The target is a DUF2442 domain-containing protein from Geobacteraceae, or possibly one domain of it: MLSLIKRYMPPIESYQVLQYEHEGLLHRIKLRVVFIDGSILHVKEYRFSDDTRKYAYNWTTSDGTLKIRWDNAEHWGEIPTHPHHKHIGSESTPSPSTETSFAEVLLYIVANFSVQKKEGFQI

The starting binder is a nanobody of 113 residues: DVQLQASGGGSVQAGGSLRLSCVASQNIVDKYVMGWYRQVPGSQRERVALIHGDVTLYAGSVEGRFTISRDNAKNSIYLQMNNLKPEDSAVYYCRAVFYGSYWGQGTQVTVSS

A model of the two together, with the target as the first chain:
Amino acid sequence: MLSLIKRYMPPIESYQVLQYEHEGLLHRIKLRVVFIDGSILHVKEYRFSDDTRKYAYNWTTSDGTLKIRWDNAEHWGEIPTHPHHKHIGSESTPSPSTETSFAEVLLYIVANFSVQKKEGFQI
Amino acid sequence: DVQLQASGGGSVQAGGSLRLSCVASQNIVDKYVMGWYRQVPGSQRERVALIHGDVTLYAGSVEGRFTISRDNAKNSIYLQMNNLKPEDSAVYYCRAVFYGSYWGQGTQVTVSS
């Protein structure tokens, strides 16, 4: 996770590890990732003793308006990518999601940036 | 500056295949996030496929049918498009993301039923 974040600085501006727990086979990770446009990705990732994974990736504007939420909650059985889905712009209308991991979600977000600059460049 | 040249578009019947190519002017395809986008008249450009390192992403509508690939020696990316459908008809663009979002010129893909 952290090595991938560092590779994308920019457009990642900063990150914070909010929770990191190991309890036998149970793993819990919470991250907060801030992008150069002020948008924020909140990362929750849980791995259980049966090797099942639950995740939520919540991408918002700086003021908390939803951009995209990715999760694998099992509420949407009719979606072709079930249980994987995303909510674009609102929580009420999920779409199929092929992004099912932190690496894929981060690639998705980074590709939405068109900023030419590295730190210190101006055009 | 990065320049991208896309080619390989054309006309094909539904169920057919095409391979798009995009050649970059510098040794960049292993460094940048690279991708294919498409646009029909009156719509916004739609993300089709992305590649960076060993990670690839596809739009749900093309998953299992399209494959993005990279050849670092030729400084190129490709889009293999199989089982083409009329709704895949669009102008396809290649893109290098990160250092100034560089776009290639479009190549037209037309799929007839």

The site centres on a helical stretch of the target carrying A103, E104, L107, Y108, V110 and A111. It is bordered by helical R7 and Y8 and by loop residues including P10, E99 and F113 to Q116. Numbering runs sequentially along each chain, without an antibody scheme.

All structures and outcomes here come from a structural model, and are plausible predictions that no experiment has checked. Each mutant is compared with the parent sequence, the best design up to that point. The first parent is the starting nanobody, which the model cannot place reliably on the target.

## Mutant 1: CDR2

With H52→I, V55→W and L57→Y, the nanobody is predicted to bind more weakly. All three mutations put hydrophobic or aromatic side chains in CDR2, but neither mutant nor parent docks reliably, so no contacts explain the decline.

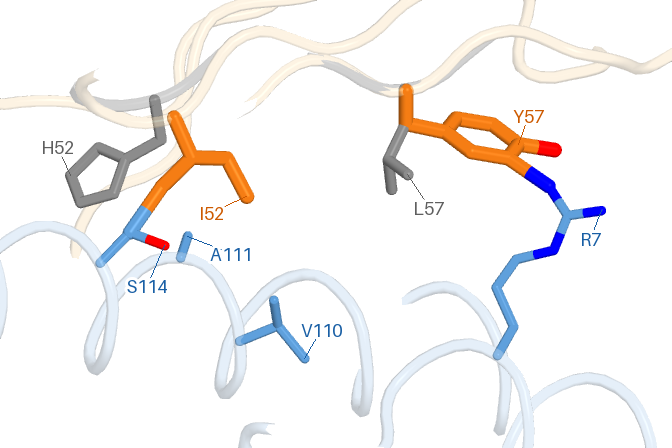
H52→I and L57→Y near target R7, V110, A111 and S114, with the parent overlaid on the mutant's pose; old side chains are gray, new ones orange and target residues blue. Only one of the repeated predictions is pictured each time, with dashes for its possible hydrogen bonds; the text goes by what most predictions agree on, which may be fewer bonds.

## Mutant 2: CDR2 and CDR3

T56→I, R95→K and F98→V are together predicted to be harmful. They remove a hydroxyl, a guanidinium group and an aromatic ring. The placement remains uncertain, leaving the cause unknown, and the starting sequence stays the parent.

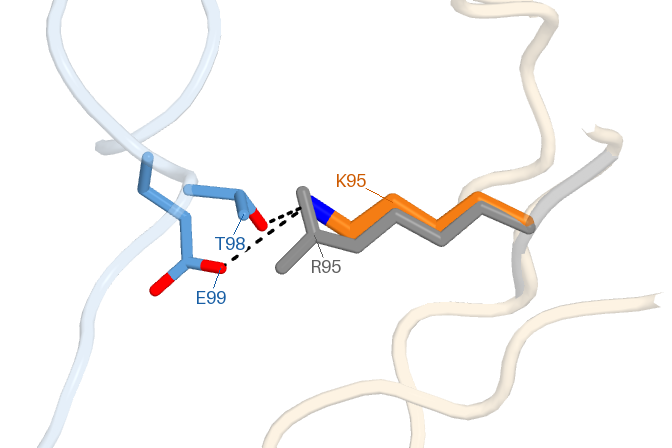
R95→K near target T98 and E99, with the parent overlaid on the mutant's pose.

## Mutant 3: CDR2 and CDR3

The modelled interaction gets stronger with V55→T, F98→W and Y99→K, and all three are carried forward. A defined pose now appears. Binder T55 rests against target A103, E104 and L107, where its methyl and hydroxyl groups may suit a partly polar surface. Binder K99 lies against target P10, while W98 has no consistent partner. The gain cannot be assigned to any one mutation.

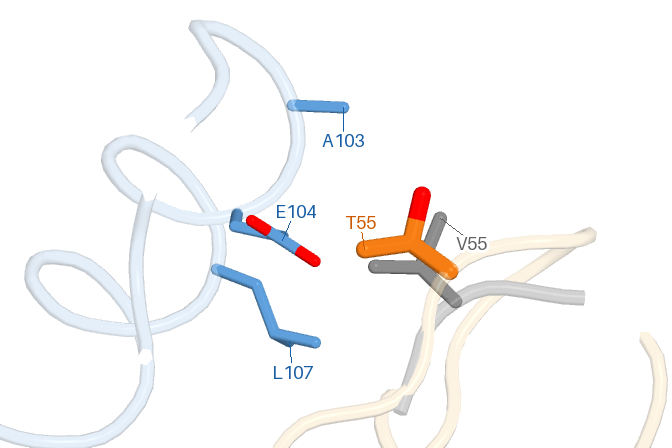
V55→T beside target A103, E104 and L107.

## Mutant 4: CDR3

Combining R95→E, K99→T and G100→T is expected to give a much weaker binder. In the parent, R95 lies against target S114 and K99 against target P10, with G100 making no lasting contact. The mutant has no reliable pose, perhaps because both long, positive side chains are gone.

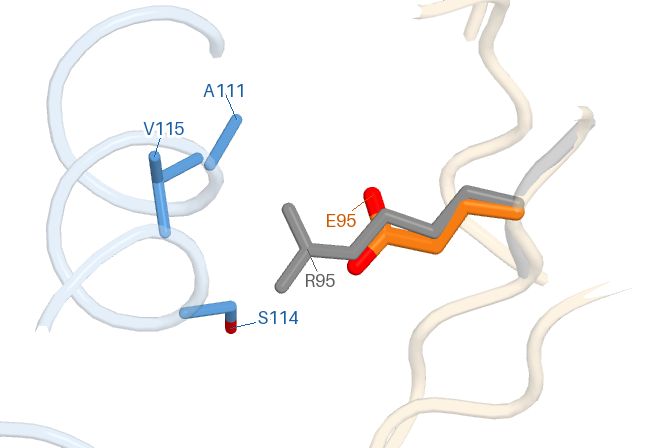
R95→E near target A111, S114 and V115, with the mutant overlaid on the parent's pose.

## Mutant 5: all three CDRs

The mutant with Y32→W, Y58→K and G100→V is predicted to bind more tightly and becomes the parent sequence. The new side chains do little directly. Position 32 still has no stable contact, position 58 trades a backbone hydrogen bond with target T98 for a glancing touch, and V100 only brushes target K117.

The benefit probably comes from a shift in pose. Binder V33 now meets target V110, W98 meets target P10, and framework Y37 hydrogen-bonds to the backbone of target A111.

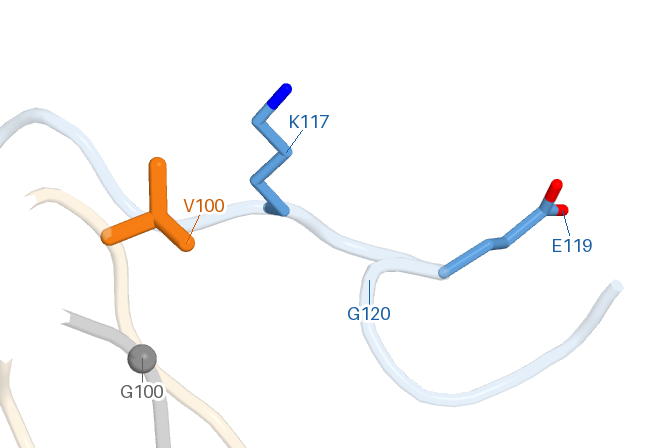
G100→V near target K117, E119 and G120.

## Mutant 6: CDR2 and CDR3

T55→V, R95→K and S101→Y make the modelled interaction much weaker. V55 keeps target A103 and L107 but loses E104. Binder R95 had been hydrogen-bonding to the backbone of target A111, which lysine hardly reaches, suggesting that positive charge alone is insufficient. Binder L57 also loses target L107. New packing of Y101 on target V115 and V33 on target A111 does not compensate.

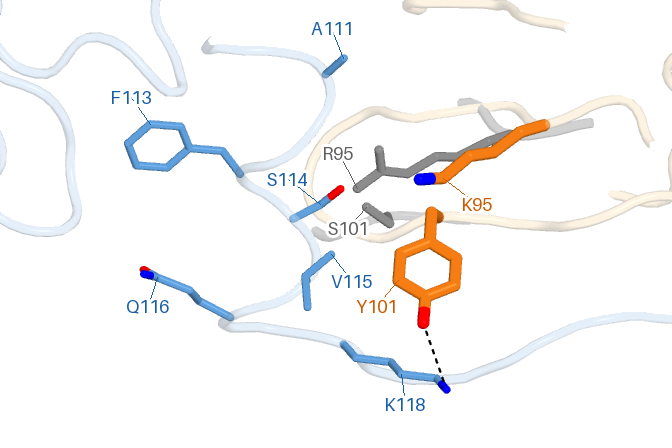
S101→Y and R95→K near target A111 and F113 to Q116.

## Mutant 7: CDR2 and CDR3

The set T56→L, R95→N and K99→E is predicted to be very harmful. Position 56 remains marginal, but the short N95 loses the hydrogen bond to target A111, and binder E99 leaves target P10. Binder V33 also parts from target Y8 and V110, and Y37 loses its own bond to target A111. These losses appear to outweigh gains elsewhere, such as H52 reaching target L107.

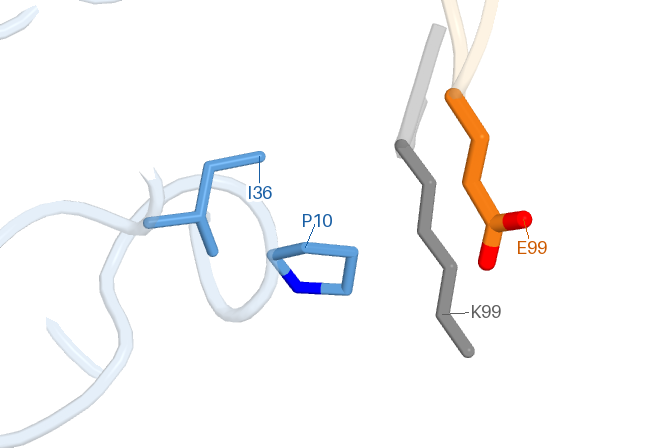
K99→E near target P10 and I36.

## Mutant 8: CDR2 and CDR3

With I51→L, L57→F and Y102→L, the nanobody is expected to be a far weaker binder, and its pose becomes uncertain. Binder I51 and Y102 had only grazed the target, whereas L57 was nestled among target E99, E104, L107 and Y108. A rigid ring may fit poorly there, though the other mutations could matter too.

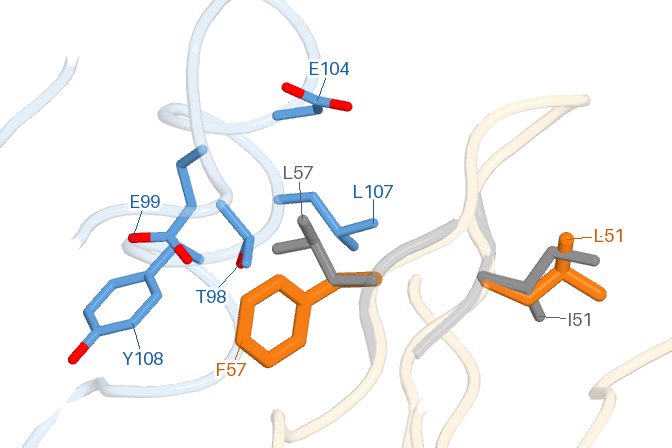
L57→F and I51→L near target E99, E104, L107 and Y108, with the mutant overlaid on the parent's pose.

## Mutant 9: CDR2

L50→V alone is predicted to be helpful and joins the parent sequence. Valine packs against target L107 and A111 just as leucine did, but the pose shifts. Binder Y37 gains contact with target V115, and R95 adds a hydrogen bond to the backbone of target F113. The shorter side chain plausibly lets the nanobody settle better against the helix while keeping its hydrophobic contact.

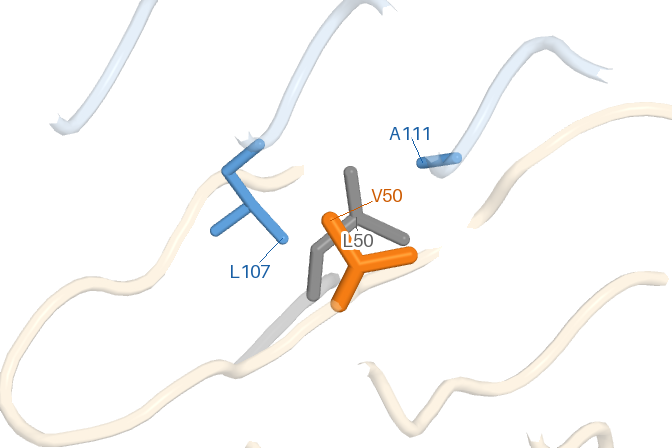
L50→V against target L107 and A111.

## Mutant 10: CDR2 and CDR3

The modelled interaction gets weaker with T55→D, R95→I and S101→G. D55 forms a salt bridge with target R7 in place of threonine's packing on A103, E104 and L107. I95 lies against target S114, but its hydrocarbon side chain cannot replace arginine's hydrogen bonds. Binder G101 makes only faint contact. The shifted pose adds packing through binder V33, V97 and K99, apparently too little to offset the losses.

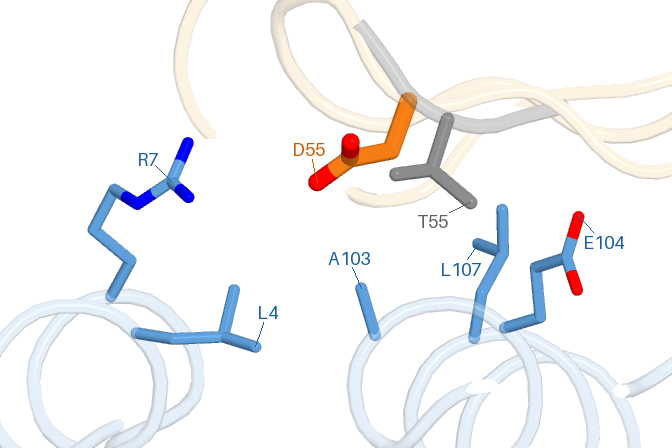
T55→D near target R7, A103, E104 and L107.

## Mutant 11: CDR2

Carrying only L57→Y, this mutant is predicted to bind more weakly. Tyrosine retains target E99 and Y108 but gives up E104 and L107, and a new contact between binder R47 and target A111 does not make up for it. Leucine's branched shape seems to fit this surface better than a flat ring, consistent with mutant 8.

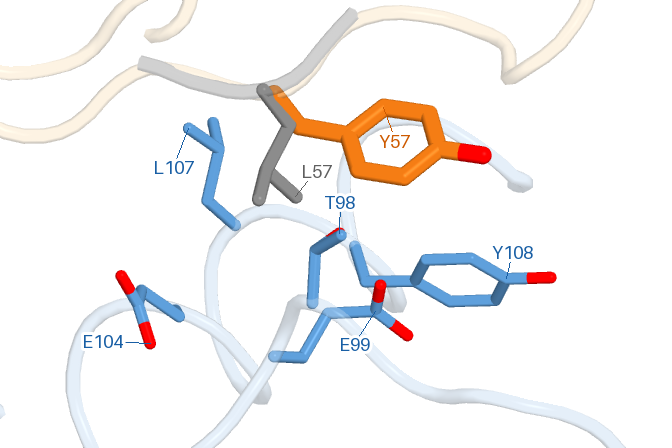
L57→Y among target E99, E104, L107 and Y108.

## Mutant 12: CDR2 and CDR3

T55→S, T56→S and R95→D are expected to produce a much weaker binder. Lacking threonine's methyl group, S55 only skims target A103 and L107, while position 56 stays peripheral. D95 hydrogen-bonds to target S114, which also draws contacts from binder Y37, S101 and W103. These seem a poor substitute for arginine's bonds to the backbone of target A111 and F113.

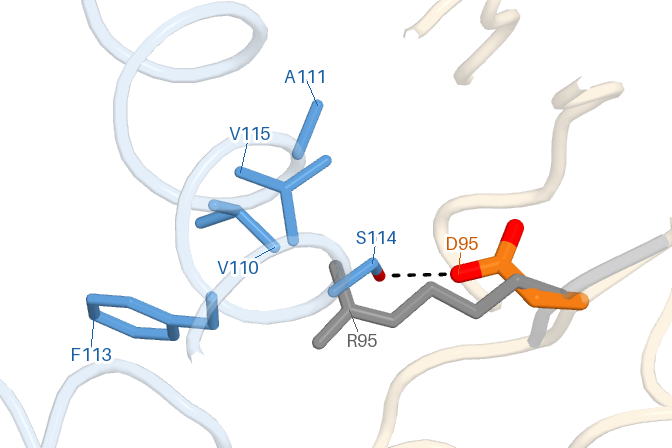
R95→D near target A111, F113 and S114.

## Mutant 13: CDR2

The single mutation T56→Q is predicted to be harmless, with no real gain, so the parent is retained. Both side chains only brush target L107, which suggests that this position has room for a longer polar residue.

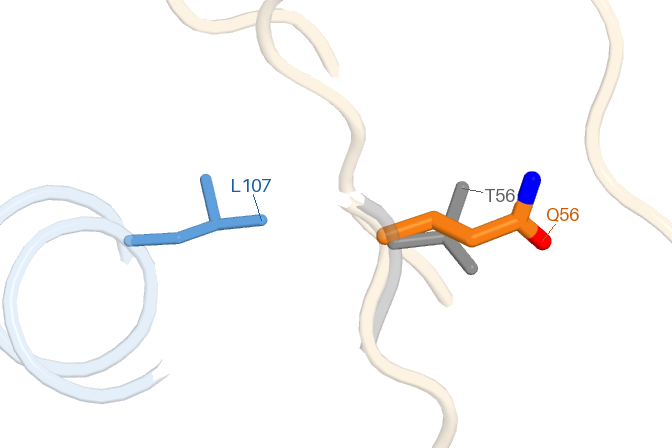
T56→Q near target L107.

## Mutant 14: CDR2 and CDR3

After I51→R, T55→R and V97→T, the modelled interaction is far weaker. R51 remains marginal, and T97 keeps target V110 while adding F113. R55, however, holds only target A103, losing E104 and L107, so a long, charged side chain may be unsuited here. The pose shifts, bringing binder W98 onto target Y8 and P11 but separating binder V33, Y37 and H52 from target Y8, V115 and R7, respectively.

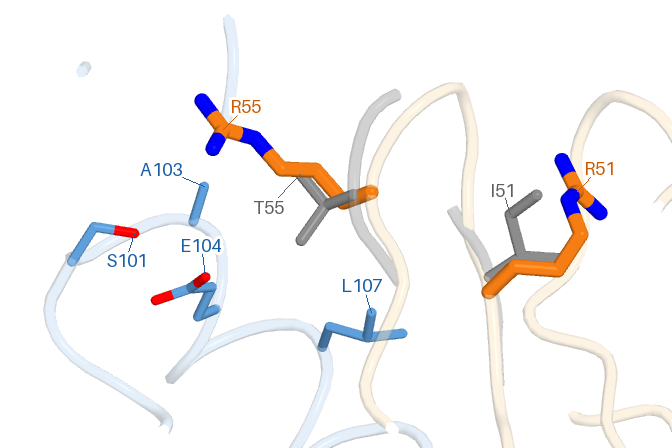
T55→R and I51→R near target A103, E104 and L107.

## Mutant 15: CDR2 and CDR3

L57→E, K99→R and Y102→R are jointly predicted to be very harmful, and no dependable pose remains. In the parent, K99 lies against target P10 and Y102 has no regular partner. Replacing L57 puts a negative charge near target E99 and E104, so repulsion and lost hydrophobic packing are plausible causes, although neither is tested separately.

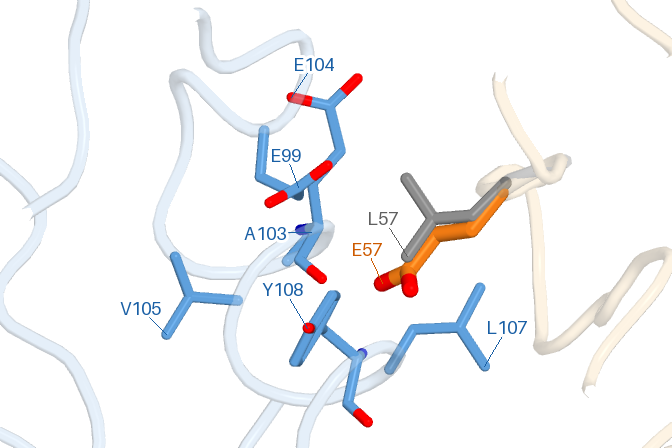
L57→E near target E99, E104, L107 and Y108, with the mutant overlaid on the parent's pose.

## Mutant 16: CDR2 and CDR3

The nanobody bearing T55→Y, L57→F and R95→Y is predicted to bind much more weakly and cannot be placed reliably. Rings replace both the compact residues packed around target L107 and the arginine that bonds to the target backbone. Their bulk may prevent a close fit, but their individual effects cannot be separated.

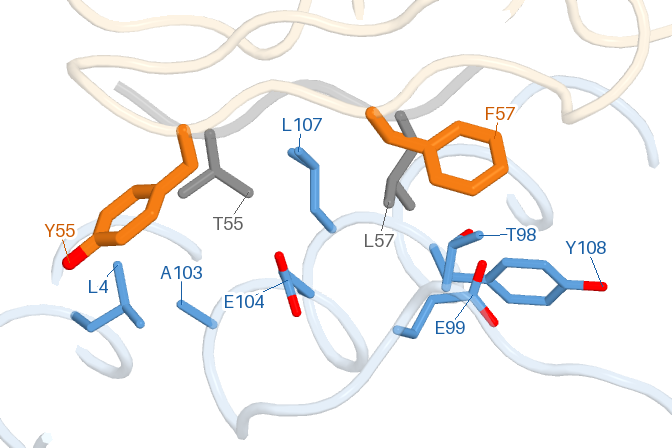
L57→F and T55→Y near target A103, E104, L107 and Y108.

## What the target wants from a binder

The best design is mutant 9, which carries Y32→W, L50→V, V55→T, Y58→K, F98→W, Y99→K and G100→V. It has a confidently modelled interface and is predicted to bind much more tightly than the starting nanobody.

Its sequence is: DVQLQASGGGSVQAGGSLRLSCVASQNIVDKWVMGWYRQVPGSQRERVAVIHGDTTLKAGSVEGRFTISRDNAKNSIYLQMNNLKPEDSAVYYCRAVWKVSYWGQGTQVTVSS

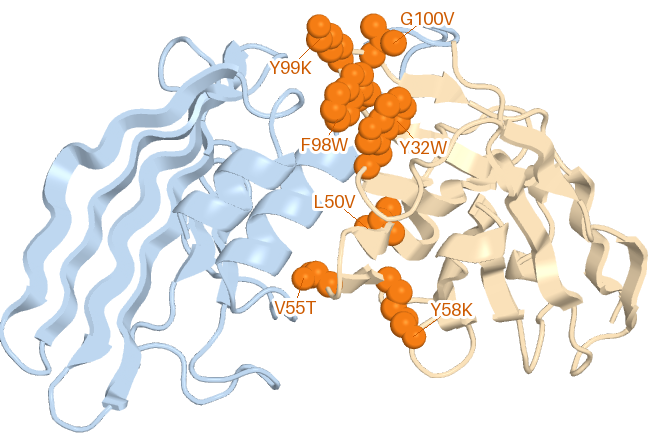
The final complex, with the target pale blue, the binder pale orange and side chains that differ from the start shown as orange spheres.

The predictions favor compact side chains around target L107, supplied by binder V33, V50, T55 and L57. Single mutations support valine over leucine at 50 and leucine over tyrosine at 57. Threonine appears best at 55, though it is only ever changed alongside other positions.

They also favor hydrogen-bond donors that reach the target backbone: binder Y37 to A111, and R95 to A111 and F113. Every mutant replacing R95 fares worse, although each carries other mutations too. Around this core, binder H52 packs on target R7 and hydrogen-bonds to Y8, V97 covers target V110, and W98 and K99 lie against target P10. Framework Q44 and R47 meet target Q116 and Y108, respectively.

Binder position 56 tolerates glutamine. The changes to avoid, on these predictions, are rings or negative charge at 57, bulky or charged residues at 55, and loss of the arginine at 95.